Target, the CRISPR type III-B/RAMP module-associated protein Cmr5 from Actinomycetes: MALQRADVDLAETAMTVLAHIRGTSENRVVSGQVLTRLARLPAQLRTSGPFPTLAFHAAKGQGDKPLDRAYAIVGAALRAQTCAVLGWTEDEPEQAIDLDFLTRLAREVQGDPLMLTRVALRLQDFSVWLRRLAEALDGEQERAKKKQAEEKREREHRERDRAEGAAADD

Starting design, a 70-residue minibinder: SLLSLSLKKIARQRIYKMEPDFGDDGDDDFDDDDDDDDEKVEKLFGLSKKQYEKLLDYLYIFFKIIFSSQ

This is the structural model for those sequences.
């Protein structure tokens, strides 16, 4: 029972995070690069651990390319969840991972090594929910893209028919 | 110091253990010079030189703090 409630809380947090990413995305479409980063995140956390993964997102996310922005977006979500795990108040939920954050995290871990294990476990579970939701969103966006393309073709067909009808009357 | 040089070496080695980002960054940095250890890491992880230096700094600071507790 308690494990199911913890899973529901993480799923709700992950849904809120993904909804926020979607809401701040151009045309409310989450880019494929963000979706790919979310899909790869569990493996990165498992292989590299929480601090190197956070550091990578901080470093890569400073660039100006679309991929770099994707790392910054996912990095901000990881930062926010890390703050939640540690009970840290944050003023800006979209804030990127920076040196001050990483330094503070390192000092927290130095003072309480069990805290790194807690962060690792919580970020891993969080990332699995993010991957699941990113996969679902990718499917939803592909279906919406197909529907919009079909509606566009139908509208263009009706405009052609109307234009041909008007020309024939003249 | 010798400790500082050792920590930077450990930070570089830790980067090699990270799962490589498989280069969604396809056409970047064609003007890179000859291969050295740092350039190989940049190519494997799709990092510009500036991004790689930041990663090293973050990992160095982490290890510096962790090892200073002992």
């Amino acid at each position: 029972m308690a494990l199911q409630r913890a899973d529901v809380d993480l799923a709700e947090t992950a849904m809120t995070v993904l909804a926020h990413i979607r809401g701040t995305s151009e045309n409310r479409v989450v880019s494929g690069q963000v979706l790919t980063r979310l899909a790869r995140l569990p493996a990165q956390l498992r292989t590299s651990g929480p601090f190197p993964t956070l550091a990578f997102h901080a470093a890569k996310g400073q660039g100006d390319k679309p991929l770099d922005r994707a790392y910054a977006i996912v990095g901000a979500a990881l930062r926010a969840q890390t703050c939640a795990v540690l009970g840290w108040t944050e003023d800006e939920p979209e804030q990127a991972i920076d040196l001050d954050f990483l330094t503070r995290l390192a000092r927290e871990v130095q003072g309480d090594p069990l805290m790194l294990t807690r962060v690792a476990l919580r970020l891993q579970d969080f990332s699995v929910w993010l991957r699941r939701l990113a996969e679902a969103l990718d499917g939803e966006q592909e279906r919406a893209k197909k529907k919009q393309a079909e509606e566009k073709r139908e509208r263009e067909h009706r405009e052609r028919d109307r234009a041909e009808g008007a020309a024939a009357d003249d | 110091s010798l400790l500082s040089l050792s920590l930077k070496k450990i930070a570089r080695q830790r980067i090699y253990k990270m799962e490589p980002d498989f280069g969604d960054d396809g056409d970047d940095d064609f003007d890179d010079d000859d291969d050295d250890d740092d350039e190989k890491v940049e190519k494997l992880f799709g990092l510009s030189k500036k991004q790689y230096e930041k990663l090293l700094d973050y990992l160095y600071i982490f290890f510096k703090i962790i090892f200073s507790s002992q």

The site is a largely helical face of Cmr5, with a nonpolar patch around Phe51, Pro52, Ala55 and Phe56. The binder lays its third helix along this face, reaching from the target's Lys60 to its Gln110. Arg14 and Met18, on the binder's first helix, sit by the target's Ser48 and Pro52, and Asp21, in the following loop, meets the target's Arg37 and Tyr71. All structures and binding effects here are computed, and none has been measured.

The parent sequence is the best design so far, initially the starting one, and each candidate adds one mutation to it.

## Candidate 1: Asp28

Mutating aspartate 28 to alanine on the binder leaves predicted binding about flat against the parent sequence. Neither side chain makes steady contact with the target from this loop position, so removing the negative charge probably has little to disturb.

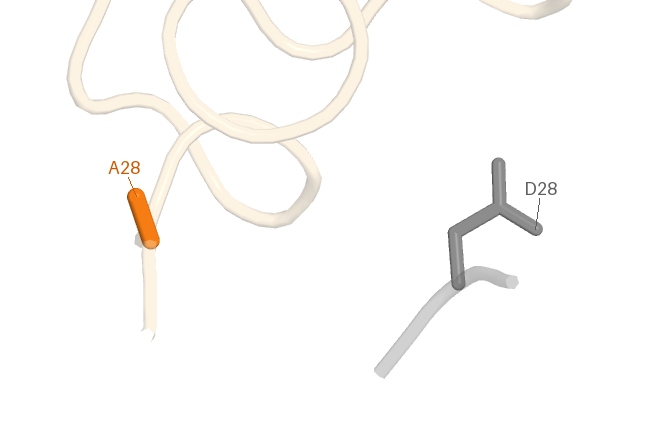
Aspartate 28 to alanine, with the old binder laid onto the new pose and the old side chain gray, the new one orange and no target residue (blue in these close-ups) near enough to draw. Only one of the repeated predictions is pictured each time, with dashes for its possible hydrogen bonds; the discussion ignores those that don't recur across predictions.

## Candidate 2: Met18

If methionine 18 to glutamine is tested, it is expected to come out behind the parent sequence. Met18 rests against the target's Ser48, Pro52 and Phe56, while glutamine finds no lasting contact. The pose shifts, and the binder's Asp21 loses its salt bridge to the target's Arg37. Glutamine is about as long as methionine, but its polar amide is probably a poor partner for proline and phenylalanine rings.

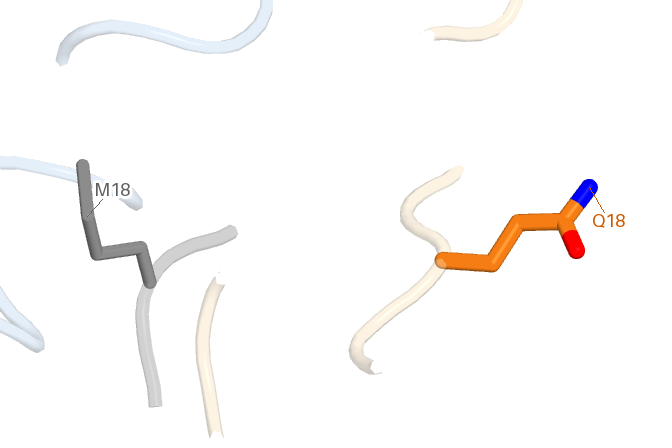
Methionine 18 to glutamine, with the old binder laid onto the new pose and no target residue close enough to show.

## Candidate 3: Met18

The predicted effect of methionine 18 to asparagine is to weaken binding. This shorter amide also gives up all of methionine's contacts. The pose moves again, and the binder's Arg14 comes away from the target's Ser48 and Pro52. Taken with glutamine, this suggests that nonpolar packing at position 18 helps seat the first helix.

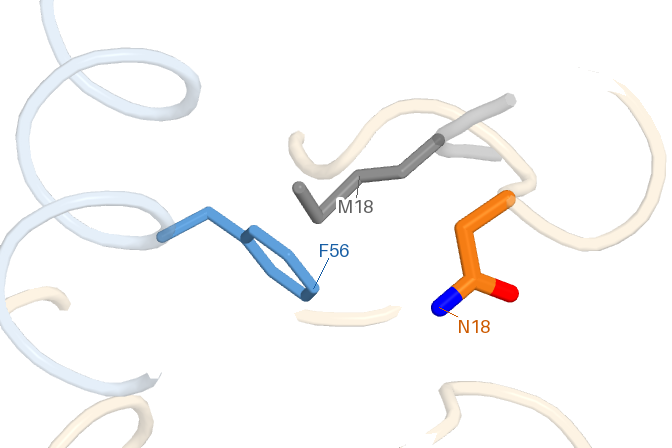
Methionine 18 to asparagine near the target's Phe56, with the old binder laid onto the new pose.

## Candidate 4: Ser69

In this model, serine 69 to histidine appears to leave the binder no better or worse at binding the target. Serine only grazes the target's Gln110, and the larger histidine packs against it. An extra contact so near the binder's C-terminus seems to count for little, and the parent sequence stays.

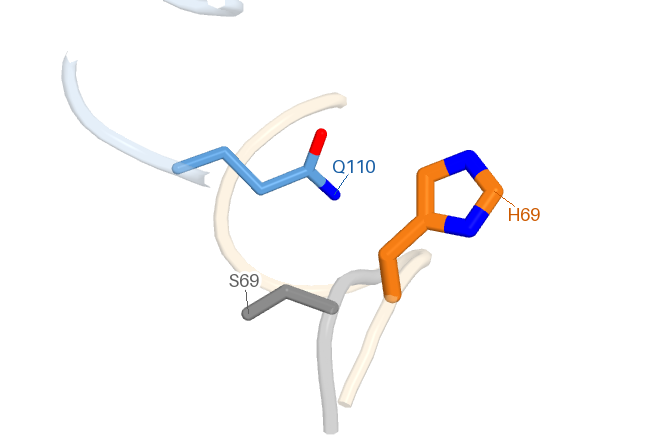
Serine 69 to histidine beside the target's Gln110.

## Candidate 5: Phe22

If the binder's phenylalanine 22 is mutated to methionine, the complex is predicted to form about as readily as before. In this pose neither loop side chain settles on the target, so exchanging the ring for a flexible chain has no steady contact to break.

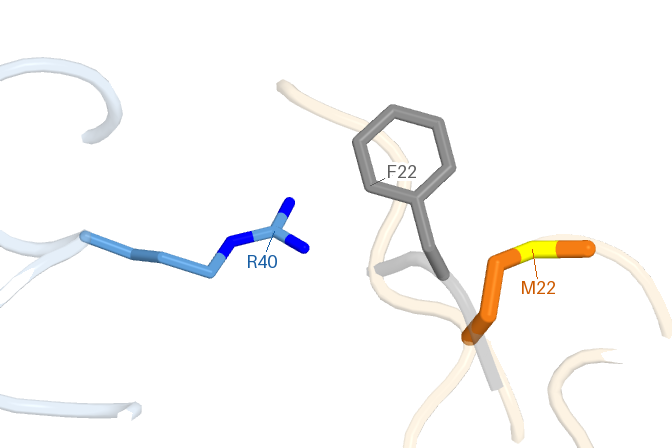
Phenylalanine 22 to methionine, shown with the target's Arg40.

## Candidate 6: Asp21

With aspartate 21 changed to asparagine, the modelled binder holds the target about as firmly as the parent sequence does. Aspartate forms a salt bridge with the target's Arg37 and both packs against and hydrogen bonds to its Tyr71. Neutral asparagine loses all that and merely brushes the target's Arg40. Exposed salt bridges often yield little because water competes for both charges, which may be the case here.

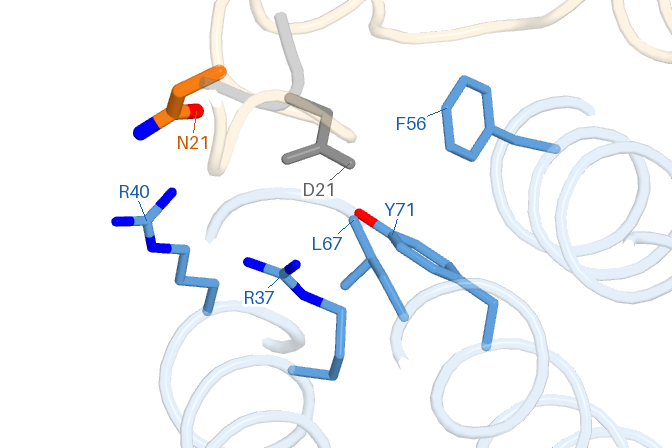
Aspartate 21 to asparagine among the target's Arg37, Arg40, Phe56 and Tyr71.

## Candidate 7: Leu59

Mutating leucine 59 to glycine sends predicted binding far below that of the parent sequence. Leu59, on the binder's third helix, lies against the target's Phe51 and Pro52, and with glycine there the complex can no longer be modelled with confidence. Glycine both removes a nonpolar side chain and tends to destabilize helices, and either effect could contribute.

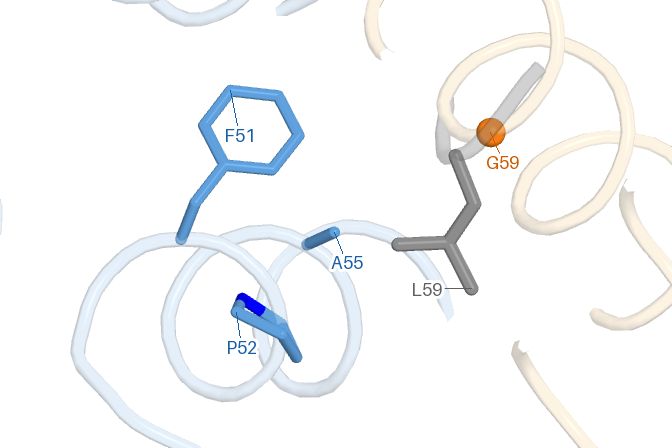
Leucine 59 to glycine, shown with the target's Phe51, Pro52 and Ala55.

## Candidate 8: Asp21

Tested against the parent sequence, aspartate 21 to tyrosine should come out about level, by prediction. Tyrosine trades the contacts with the target's Arg37 and Tyr71 for packing on its Gln44. Two quite different neutral residues have now matched aspartate, so the charge looks dispensable.

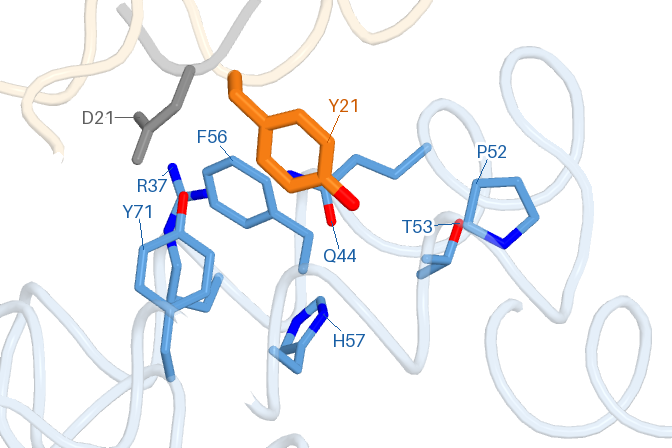
Aspartate 21 to tyrosine, with the target's Arg37, Gln44, Phe56 and Tyr71 among the surrounding residues.

## Candidate 9: Phe62

What phenylalanine 62 to leucine does to predicted binding is weaken it. On the third helix, Phe62 spans the target's Phe51 and Ala106. Leucine keeps Phe51 but touches Leu102 in place of Ala106. Elsewhere, the binder's Arg14 and Met18 lose their packing on the target's Ser48, and new contacts from the binder's Phe22 do not make up the difference. The broad ring probably fills this space better than leucine can.

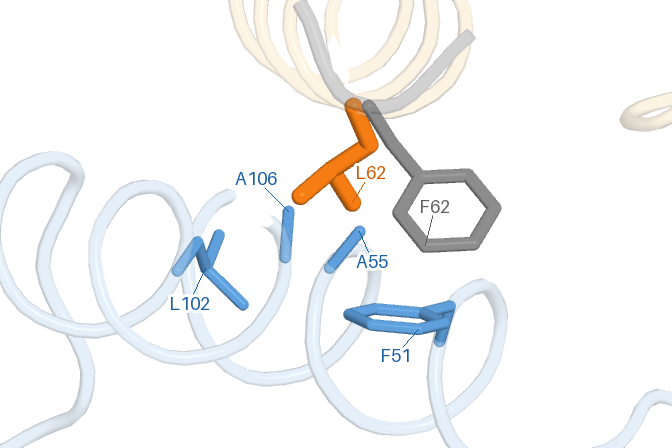
Phenylalanine 62 to leucine among the target's Phe51, Ala55, Leu102 and Ala106.

## Candidate 10: Arg14

In this model, arginine 14 to threonine appears to make the binder better at binding the target. Arginine packs on the target's Ser48 and Pro52 and hydrogen bonds to the Ser48 backbone, whereas threonine keeps only Pro52.

The larger change is in the loop, where the binder's Asp21 gives up its bonds to the target's Arg37 and Tyr71, packs on Ala43 and Gln44, and makes a backbone hydrogen bond to Gln44. A shorter side chain at 14 may give the loop room to settle there. Thr14 is carried forward into the parent sequence.

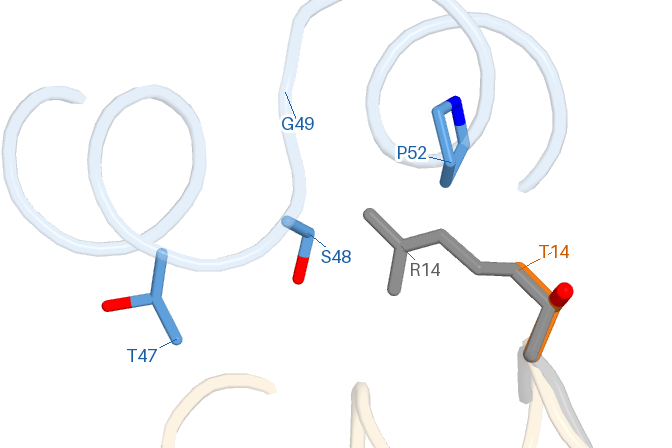
Arginine 14 to threonine beside the target's Thr47, Ser48, Gly49 and Pro52.

## Candidate 11: Gln51

If the binder undergoes the glutamine 51 to tryptophan mutation, the complex is expected to form less readily. This third-helix glutamine packs on the target's Ala59 and Lys60 and hydrogen bonds to the Lys60 backbone and to Asp68. Tryptophan keeps the packing and adds the target's Phe56, but makes neither bond. The binder's Asp21 also loses several contacts. A well-placed amide seems to be worth more here than extra nonpolar surface.

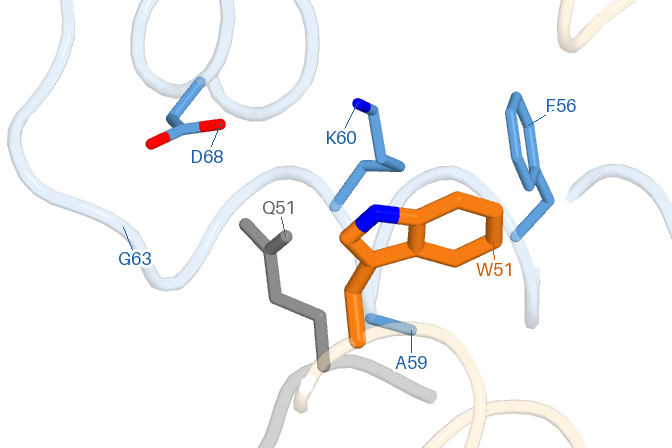
Glutamine 51 to tryptophan near the target's Phe56, Ala59, Lys60 and Asp68.

## Candidate 12: Leu59

With leucine 59 changed to tyrosine, the binder is predicted to hold the target less firmly. Tyrosine still touches the target's Pro52 but loses Phe51, and the binder's Thr14 slips off Pro52. A long, rigid ring with a hydroxyl probably fits poorly where compact leucine sits.

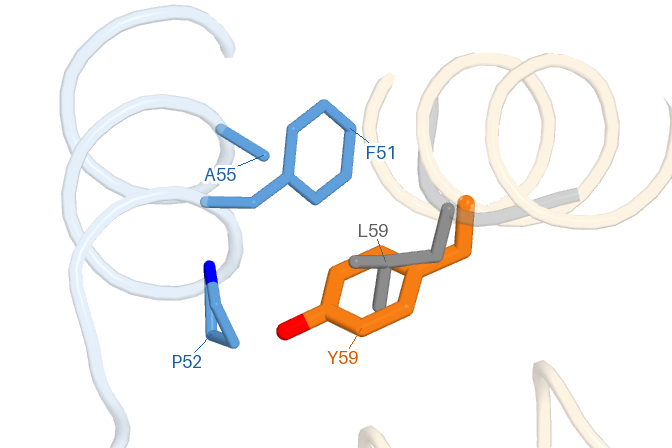
Leucine 59 to tyrosine by the target's Phe51, Pro52 and Ala55.

## Candidate 13: Ser68

Serine 68 to glycine on the binder keeps computed binding roughly flat. Serine hydrogen bonds to the target's Gln110, and glycine makes no steady contact. As with position 69, the tail beyond the third helix seems to contribute little, and the parent sequence is unchanged.

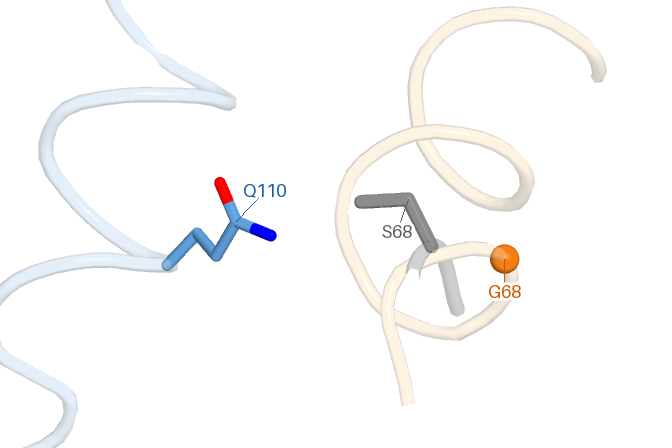
Serine 68 to glycine, shown with the target's Gln110.

## Candidate 14: Asp21

If aspartate 21 to valine is tested, it is predicted to come out ahead of the parent sequence. With Thr14 in the binder, Asp21 lies on the target's Ala43 and Gln44 and hydrogen bonds to Thr47. Valine keeps that packing and the backbone bond to Gln44, and packs on Thr47 instead of bonding to it. Next door, the binder's Phe22 gains the target's His57.

A small branched side chain plausibly suits the methyl groups of alanine and threonine, with no charge to strip of water. Asparagine and tyrosine were tried with the loop's earlier contacts, so they are not direct comparisons. Val21 joins Thr14 in the parent sequence.

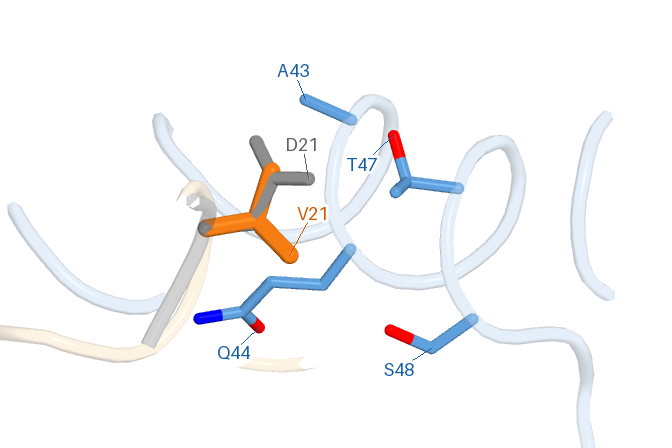
Aspartate 21 to valine against the target's Ala43, Gln44, Thr47 and Ser48.

## Candidate 15: Leu59

The modelled effect of leucine 59 to tryptophan is to weaken binding greatly. Tryptophan touches the target's Phe51 and Pro52 just as leucine does, so its own contacts do not explain the drop. However, the binder's Thr14 loses the target's Pro52, and its Ile66 loses the target's Val109, hinting that the bulky ring pushes the surfaces apart. With glycine and tyrosine also behind, this position appears to need a close match in size and shape.

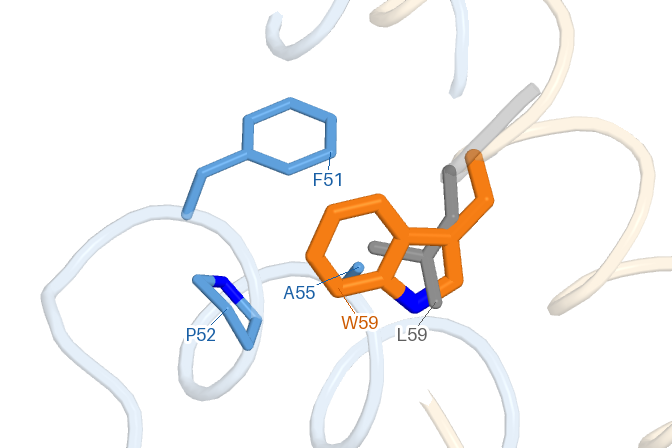
Leucine 59 to tryptophan against the target's Phe51, Pro52 and Ala55.

## Candidate 16: Phe22

In this model, phenylalanine 22 to tyrosine seems to leave the binder worse at binding the target. Phe22 now nestles among the target's Gln44, Thr53, Phe56, His57 and Tyr71, and tyrosine loses Thr53 and His57. The added hydroxyl may keep the ring from sitting as deeply. Methionine was tolerated when this position had no steady contacts, so its sensitivity probably depends on where the loop lies.

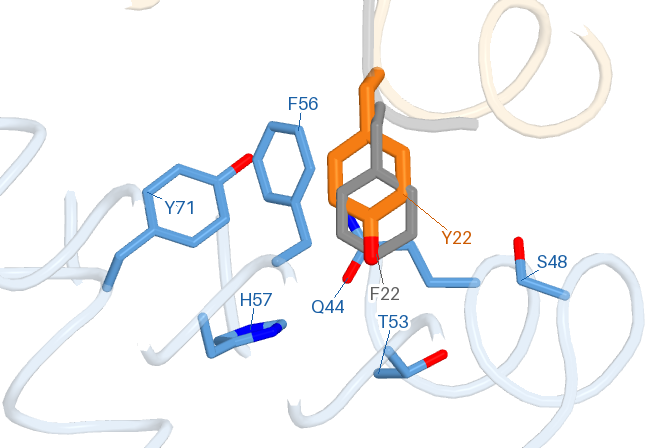
Phenylalanine 22 to tyrosine among the target's Gln44, Thr53, Phe56, His57 and Tyr71.

## Candidate 17: Ile66

If the binder's isoleucine 66 becomes leucine, the complex is computed to form about as readily. Both isomers pack on the target's Val109 and Gln110 from the end of the third helix, so the branching seems unimportant. The binder's Ile65 picks up the target's Thr103 without clear benefit, and Ile66 is retained.

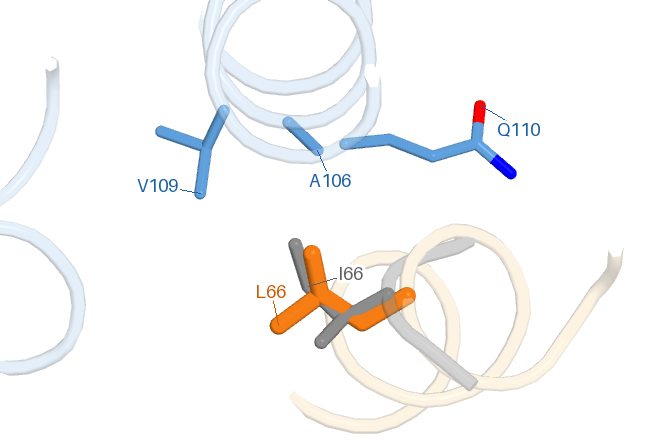
Isoleucine 66 to leucine near the target's Ala106, Val109 and Gln110.

## What Cmr5 wants from a binder

The best design overall is candidate 14, which carries arginine 14 to threonine and aspartate 21 to valine. It is predicted to bind far better than the starting design, with a confidently modelled interface.

Final sequence: SLLSLSLKKIARQTIYKMEPVFGDDGDDDFDDDDDDDDEKVEKLFGLSKKQYEKLLDYLYIFFKIIFSSQ

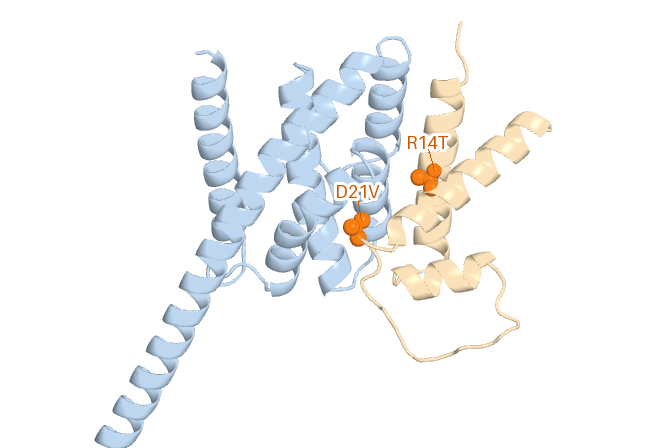
The final complex, with the target pale blue, the binder pale orange and the side chains that differ from the start as orange spheres.

The predictions favor a closely fitted nonpolar core on the binder: leucine at 59 against the target's Phe51 and Pro52, phenylalanine at 62 between Phe51 and Ala106, and methionine at 18 over Pro52 and Phe56. The binder's Leu55, Tyr58 and Ile65 extend this surface, and its Asp24 forms a salt bridge with the target's Arg40, though none of those was varied.

Around the core, they favor a short threonine at binder position 14 and, with it, valine at 21 and phenylalanine at 22, laying the loop against the target around Gln44. Glutamine at binder position 51 supplies hydrogen bonds to the target's Lys60 backbone and Asp68. Binder positions 28, 66, 68 and 69 tolerate the mutations tried.

The changes to avoid in the binder, on these predictions, are polar amides at 18, glycine or large aromatics at 59, leucine at 62, tryptophan at 51, and tyrosine at 22 once the loop is seated.